# A minibinder interface on a Planctomycetota DUF58 protein

## The covered surface

The binder covers a mixed surface of helices and loops on a DUF58 domain-containing protein from Planctomycetota, where aromatic and aliphatic side chains lie among charged ones. All structures and binding effects here come from computation, and none is measured.

Target sequence, possibly a single domain: MFTNQMSIDSKSPFLELNALAALEHMRFSTRQRIEGAFSGRHQSRQKGGSGEFTDYREYSDGEDLRRLDWKVMARTGKAYVRLFQDEKNLLCTLALDASTSMNFGAQSSSDLRGSKIEYAQYLATALSHVICGGQDQVGLAILADRLQEYLLPGSTPGHVAHVQQLISEIQPVPETRMSGAMQQLFEQSKSRGVLMLMSDFLVEDLDELFAAVRLFRHRQSEVIILHLIHPDEERLPAGTAYRFEGLENEGSVDCSPAEIQTIYQERFQAHTDSVRTSALTNGCDYLRISTAISYLQTLGEFLVERAG

Starting binder: MKKLSKEEQEEVLKELSEFFKNLSNEELKEFIKLGSKYASKNSTEKDKKDFLEFFKKHFKPFNK

Predicted structure:
Amino acid sequence: MFTNQMSIDSKSPFLELNALAALEHMRFSTRQRIEGAFSGRHQSRQKGGSGEFTDYREYSDGEDLRRLDWKVMARTGKAYVRLFQDEKNLLCTLALDASTSMNFGAQSSSDLRGSKIEYAQYLATALSHVICGGQDQVGLAILADRLQEYLLPGSTPGHVAHVQQLISEIQPVPETRMSGAMQQLFEQSKSRGVLMLMSDFLVEDLDELFAAVRLFRHRQSEVIILHLIHPDEERLPAGTAYRFEGLENEGSVDCSPAEIQTIYQERFQAHTDSVRTSALTNGCDYLRISTAISYLQTLGEFLVERAG
Amino acid sequence: MKKLSKEEQEEVLKELSEFFKNLSNEELKEFIKLGSKYASKNSTEKDKKDFLEFFKKHFKPFNK
């Protein structure tokens, strides 16, 4: 007993006290059929549908009258209850990219919310709170050169605290093999569920990464691509005109910063577009996330869109 | 310093466009990483040199 209380309720620095009231009004929902801890009884809502599953069974005495389907009763003359998909616990895995590109913004001169990884830490911590507050199960995968950490989905307060502790302890990893890390996650995760992949997708081979994502899609898991972008990545570094000197000192040209910026922005946008296209082509949801936007605003808008 | 002709300036801009268009995802990642250090409040002379060397190394894609 005495030792069982140690560190169970450790507070993560990424779980902000001023955010707790907002988080308690948020609910995560799935758009696909998901089996949870109570598998075989109910199914998740279909993508784009309401929060209700349209299967019916006859009402029995002692059941909650608020579950009675009055439209069906008016039509048939019999009391029926609608079986809700929400009685099934969702298995939600938060997969965070811990590669060094995610550390962009840690020492930025801009007045933004730090690095992409810090933003992901705030967002994932908030998501873990919302998911477990809705009586779903949350897991964690930390990806870089390999599957660095993996916690199976769970819902006890001690488990959630452990998820949040591991999130808070993330350190950038120099080597990246995201496709291999995702394959390892697939092999270790045995059940279909919801996978939320938080990354900047600055990977050597995007096709290999989405091949690994397809393994989850073939397992009937919902995959949500959370594409983190720092605004300073979308622009060439602070500076002035670029001066290019010819080899052998033939001369130099001063290129307009606007022209060079446009060229770079088009290249960066092409990468962003390829990630979005790969996600949608593979049946994933895709959300572009700017670190310039409050993570609470991002979370709220994301959750509202999924509910609608 | 010698000014380039309008025609020569257009050729340099074309080369810059090809440079950025031809960056692989790994090269784009490295460019962003080095650029971040270059623009950092704590940027060192080495950080500035590394960024410029990467840019200079890759500016002529014909020679890679």

The binder has 64 residues, so every higher residue number belongs to the target. Binder helix 1 lies along the target's Val253, Cys255, Ile260 and Ile263, helix 2 covers Phe104, Leu202 and Phe268, and helix 3 reaches Phe244. Each design is built on and compared with the working design, the best so far, which is initially the starting binder.

## Helix 2 and the preceding loop

The first design has valine in place of Ile32 and glycine in place of Asn63, and the predicted change in binding is negligible. In helix 2, the shorter valine keeps the target's Phe104 and Leu202 but loses Phe268, while binder Leu28 gains Leu202. Loop position 63 has no steady contact either way. A slightly smaller hydrophobic residue seems tolerable at 32, but neither edit is kept.

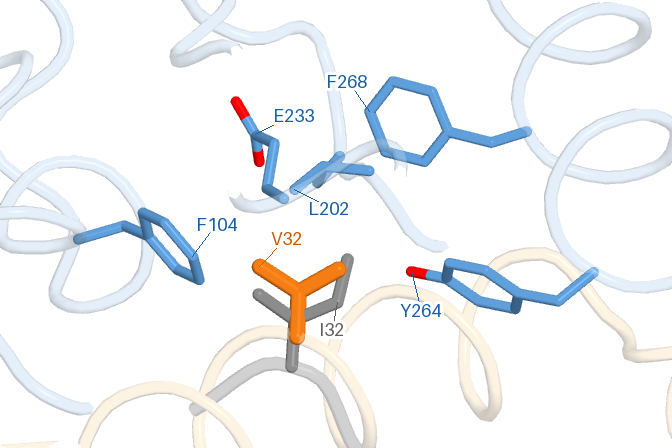
Valine in place of Ile32 near target Phe104, Leu202 and Phe268, with the old side chain gray, the new one orange and target residues blue. Dashes in these pictures mark polar contacts in a single prediction; the text follows the consensus of the predictions, so the two can differ.

With tyrosine in place of Met1, alanine in place of Ile32 and tryptophan in place of Phe55, predicted binding is far weaker. The original residues rest on target Ser252, the Phe104 patch and Phe244, respectively. The new complex cannot be modelled reliably, so lost packing at 32 is only one possible cause.

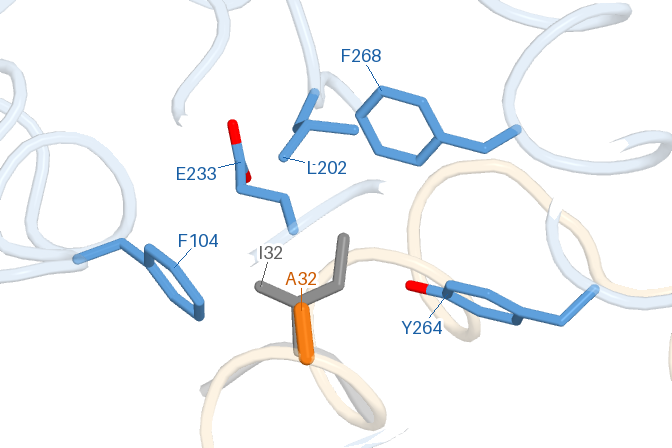
Alanine in place of Ile32, with target Phe104, Leu202 and Phe268.

Leucine in place of Phe20, tryptophan in place of Leu23 and aspartate in place of Ala39 amount to a large predicted loss. Phe20, in helix 1, spans the target's Leu236, Ile263, Tyr264 and Arg267, whereas leucine retains only Ile263. Trp23 adds packing on Tyr264, and Asp39 stays against Pro237. Losing the broad aromatic ring plausibly matters, though it is not tested alone.

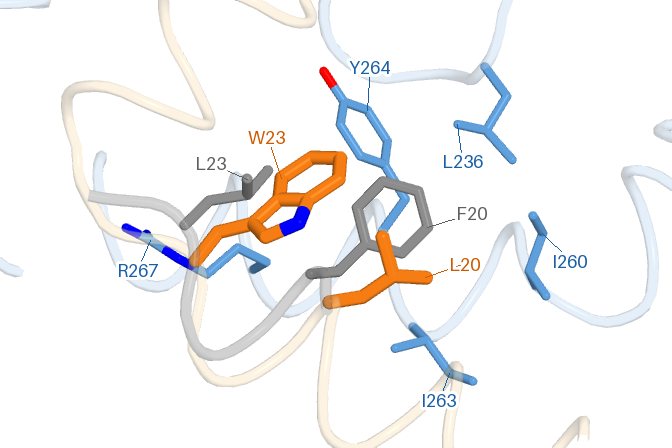
Leucine in place of Phe20 and tryptophan in place of Leu23, with target Ile263, Tyr264 and Arg267.

The design with tyrosine in place of Leu23 and leucine in place of Glu26 is expected to be far less able to bind. Leu23, in the loop before helix 2, normally hydrogen-bonds through its backbone to target Arg267, and Glu26 only grazes Glu204. No dependable binding geometry emerges to explain the loss.

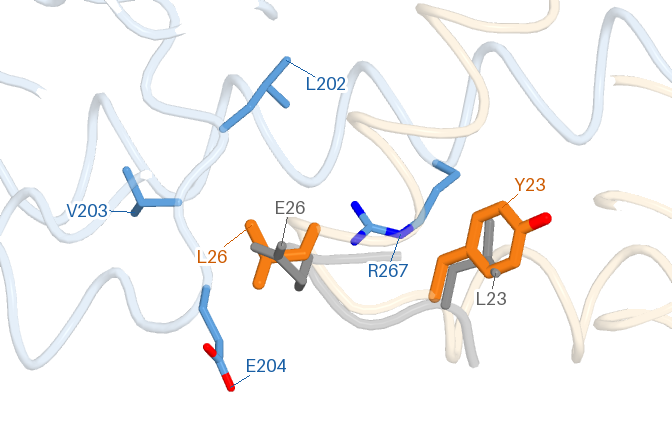
Tyrosine in place of Leu23 and leucine in place of Glu26, with target Glu204 and Arg267.

A binder with asparagine in place of Leu4, aspartate in place of Glu26 and valine in place of Leu28 is a far weaker predicted candidate. Leu4, near the N terminus, normally lies against target Val253, and Leu28 against His271. A polar or shorter replacement could weaken that packing, but the new arrangement is too uncertain to tell.

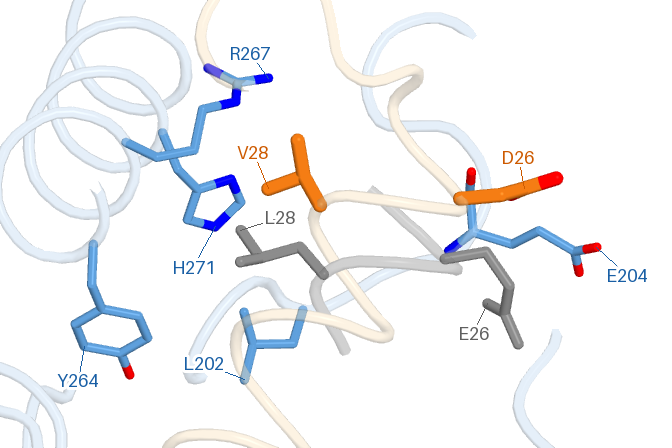
Valine in place of Leu28 and aspartate in place of Glu26, with target Glu204 and His271.

## The N terminus and the flanks of helix 2

For serine in place of Lys2 and threonine in place of Lys41, the computed binding change is essentially nil. These loop lysines only brush the target, near Glu250 and Gln107 respectively, and their replacements make no steady contact. Both appear dispensable, and the working design stands.

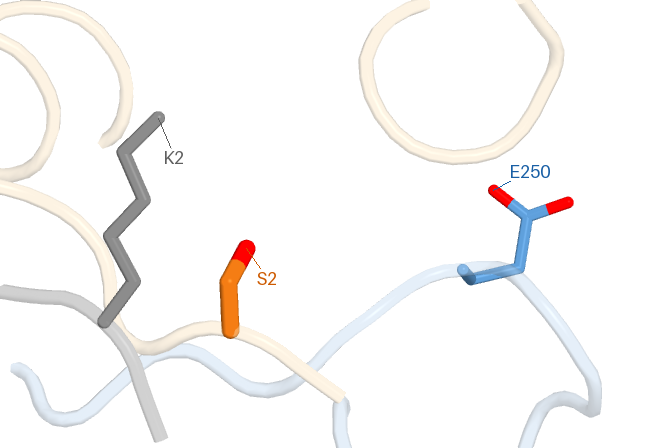
Serine in place of Lys2, with target Glu250.

With tryptophan in place of Leu23 and tyrosine in place of Lys41, binding is predicted to be far weaker. The model cannot place the binder with confidence. Since position 41 is peripheral, suspicion falls on a bulky ring in the loop beside target Arg267, although the edits are not separated.

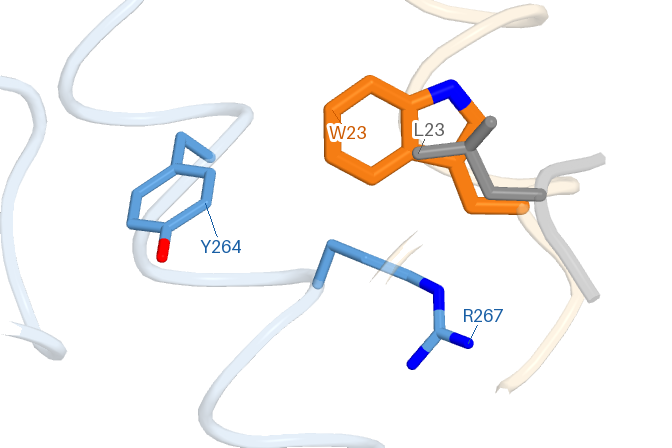
Tryptophan in place of Leu23, with target Tyr264 and Arg267.

Arginine in place of Lys29, alanine in place of Ser36 and proline in place of Lys41 count as a predicted loss. In helix 2, Lys29 lies against target Ser101 and Leu202, whereas arginine meets His271, suggesting a shifted binder. Ala36 retains Phe104 and Pro41 rests on Gln107. No single edit can be blamed.

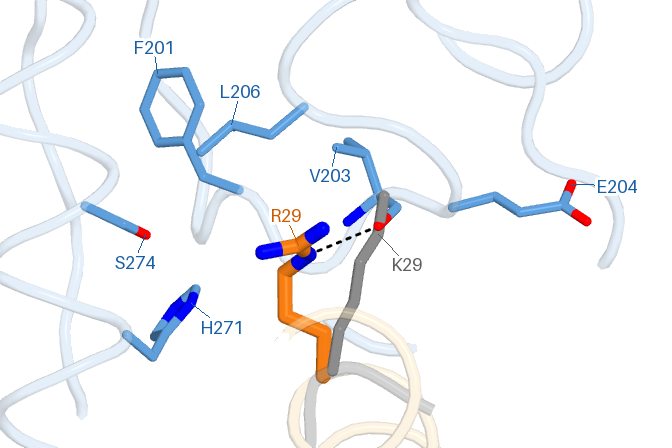
Arginine in place of Lys29 near target Glu204 and His271, with the old binder laid onto the new pose.

The variant with arginine in place of Lys2 and lysine in place of Glu26 is expected to bind better. Arg2 still only skims target Glu250, but Lys26, early in helix 2, now packs against Glu204. Replacing a negative charge with a positive one beside this glutamate is a plausible explanation, though the edits come together. Both enter the working design.

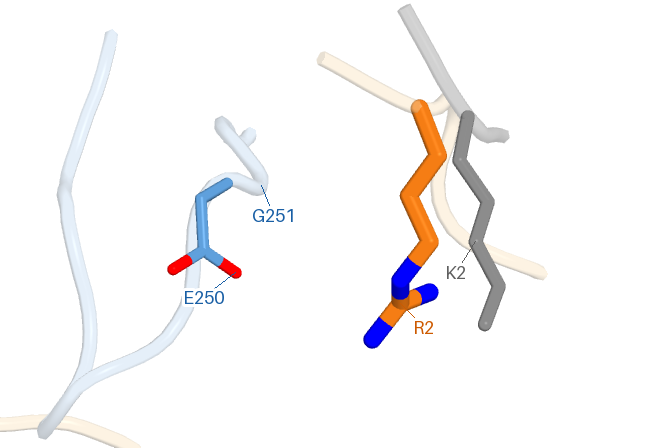
Arginine in place of Lys2, with target Glu250 and Gly251.

A binder with serine in place of Lys29, isoleucine in place of Lys41 and valine in place of Phe59 is a comparable candidate by prediction. Ser29 keeps target Leu202 but gives up the lysine's hydrogen bond to Thr176. Ile41 settles against Gln107, while Val59, in the C-terminal loop, loses Phe244. Gains and losses may cancel, and the edits are not carried forward.

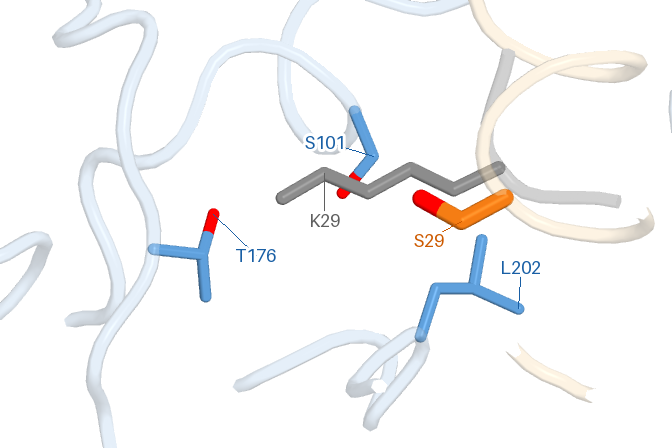
Serine in place of Lys29, with target Ser101, Thr176 and Leu202.

## Packing along helices 1 and 2

For phenylalanine in place of Val12 and methionine in place of Lys33, the predicted change is an increase in binding. In helix 1, Phe12 keeps target Val253 and Cys255 and also reaches Phe244, probably filling that hydrophobic patch more fully. In helix 2, Met33 rests on Ser101, where lysine has no steady partner. Either could contribute, and both join the working design.

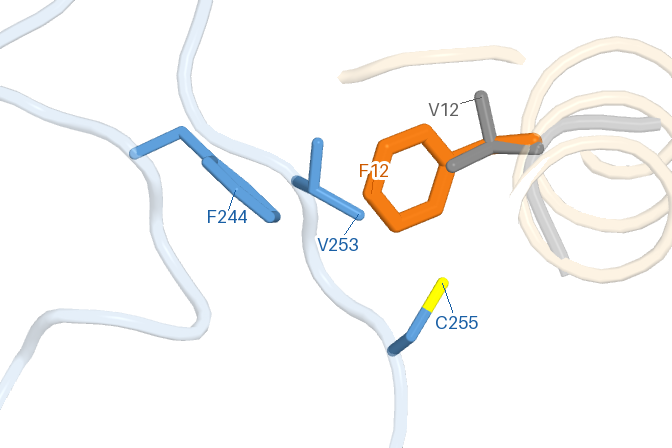
Phenylalanine in place of Val12, with target Phe244, Val253 and Cys255.

With arginine in place of Leu13 and alanine in place of Ile32, modelled binding is far weaker. Arg13 forms a salt bridge with target Glu259 but gives up the leucine's packing on Cys255 and Ile263. Ala32 leaves Phe104, Leu202 and Phe268, touching Glu233 instead. The new charge pair apparently cannot make up for the lost hydrophobic contact.

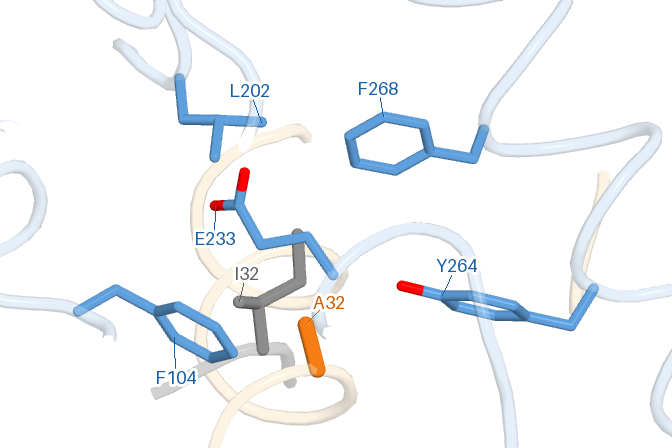
Alanine in place of Ile32, with target Phe104, Leu202, Glu233 and Phe268.

Methionine in place of Phe12 and tyrosine in place of Leu23 bring a large predicted loss. Met12 holds only target Val253, losing Phe244 and Cys255. Tyr23 keeps the backbone hydrogen bond to Arg267 and adds packing there. Reduced coverage at 12 may contribute, but every design with an aromatic residue at 23 has fared badly.

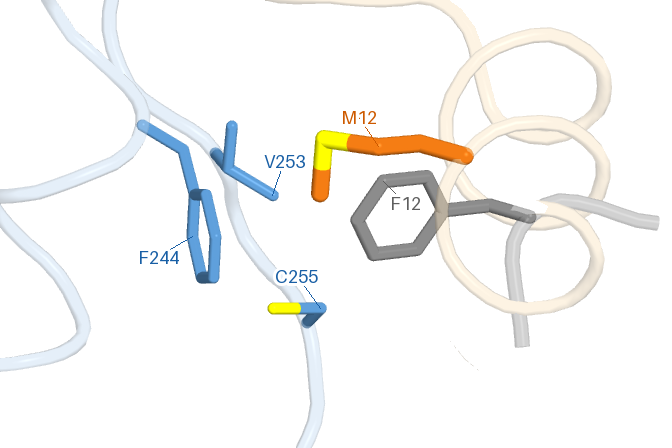
Methionine in place of Phe12, with target Phe244, Val253 and Cys255.

## Helix 1 and the neighbouring loops

The variant with glutamate in place of Leu16, glutamine in place of Leu23 and arginine in place of Lys26 is expected to bind far less well. In the working design, Leu16 sits on target Ile260 and Lys26 forms a salt bridge with Glu204. Burying a carboxylate against isoleucine should be costly, but no reliable model of the complex confirms this cause.

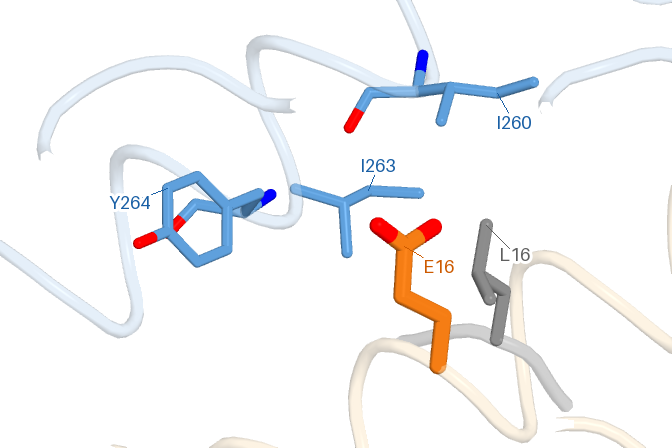
Glutamate in place of Leu16 near target Ile260, Ile263 and Tyr264, with the variant laid onto the earlier design's pose.

A binder with isoleucine in place of Leu4 and glutamate in place of Gln9 is predicted to be comparable to the working design. Ile4 loosens the contact with target Val253. In helix 1, Glu9 trades Asp254 for Cys255 and a hydrogen bond to the Ser256 backbone, but approaches the like-charged Glu259. These effects may offset one another, and neither edit is kept.

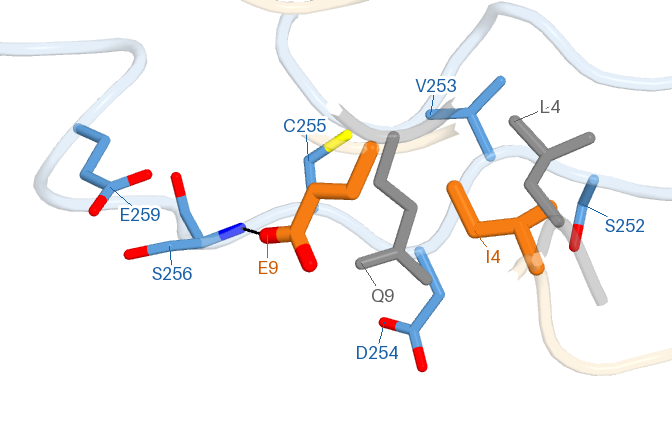
Glutamate in place of Gln9 and isoleucine in place of Leu4, with target Val253, Cys255, Ser256 and Glu259.

For methionine in place of Phe19, threonine in place of Asn25 and tyrosine in place of Phe59, computed binding increases. Position 19, in helix 1, has no steady contact before or after. Thr25, near the start of helix 2, packs on target Leu202 where asparagine meets Glu204. Tyr59 engages Leu247 as binder Phe62 releases it, whereas Phe59 lacks a steady partner in the working design. The added nonpolar packing may explain the gain, and all three edits are kept.

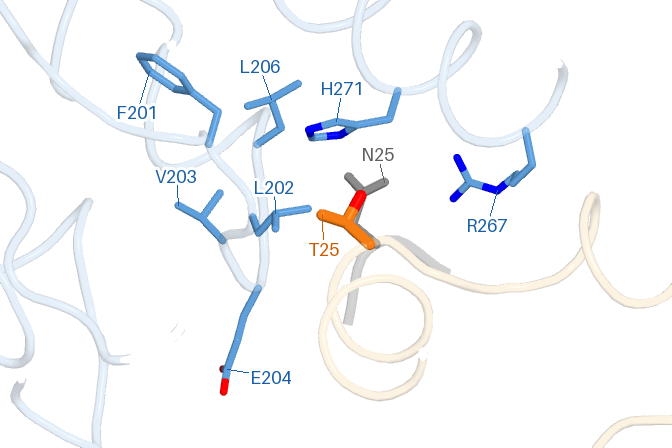
Threonine in place of Asn25, with target Leu202, Glu204 and Arg267.

## What the target surface favors

This last design is the best overall. It carries Arg2, Phe12, Met19, Thr25, Lys26, Met33 and Tyr59, has a confidently modelled interface, and is predicted to bind far better than the starting binder.

Final binder: MRKLSKEEQEEFLKELSEMFKNLSTKELKEFIMLGSKYASKNSTEKDKKDFLEFFKKHYKPFNK

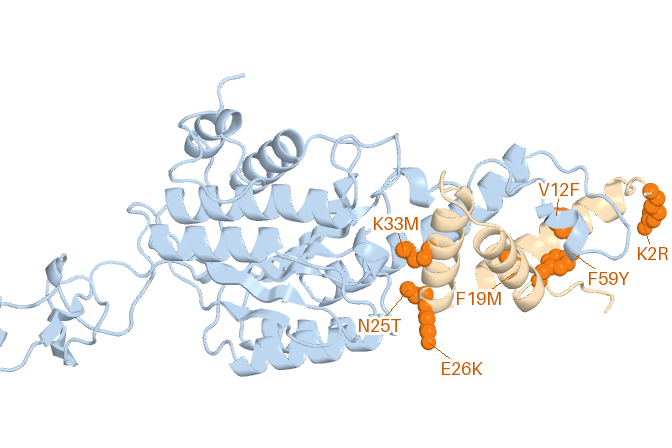
The final complex, with the target pale blue, the binder pale orange and side chains that differ from the start as orange spheres.

The predictions favor broad hydrophobic coverage, although no edit is tested singly. On helix 1, that means an aromatic residue at 12 against target Phe244, Val253 and Cys255, leucines at 13 and 16 against Ile263 and Ile260, and phenylalanine at 20 against Tyr264 and Arg267. On helix 2, they favor isoleucine or valine at 32 over the target's Phe104 and Leu202, and lysine at 26 beside Glu204. Thr25, Met33 and Tyr59 supply packing at the edges, while positions 2, 41 and 63 appear less demanding.

The predictions argue against charges at 13 or 16, alanine at 32 and a smaller residue at 20. They also favor keeping Leu23, since every design that replaces it is computed to bind far more weakly.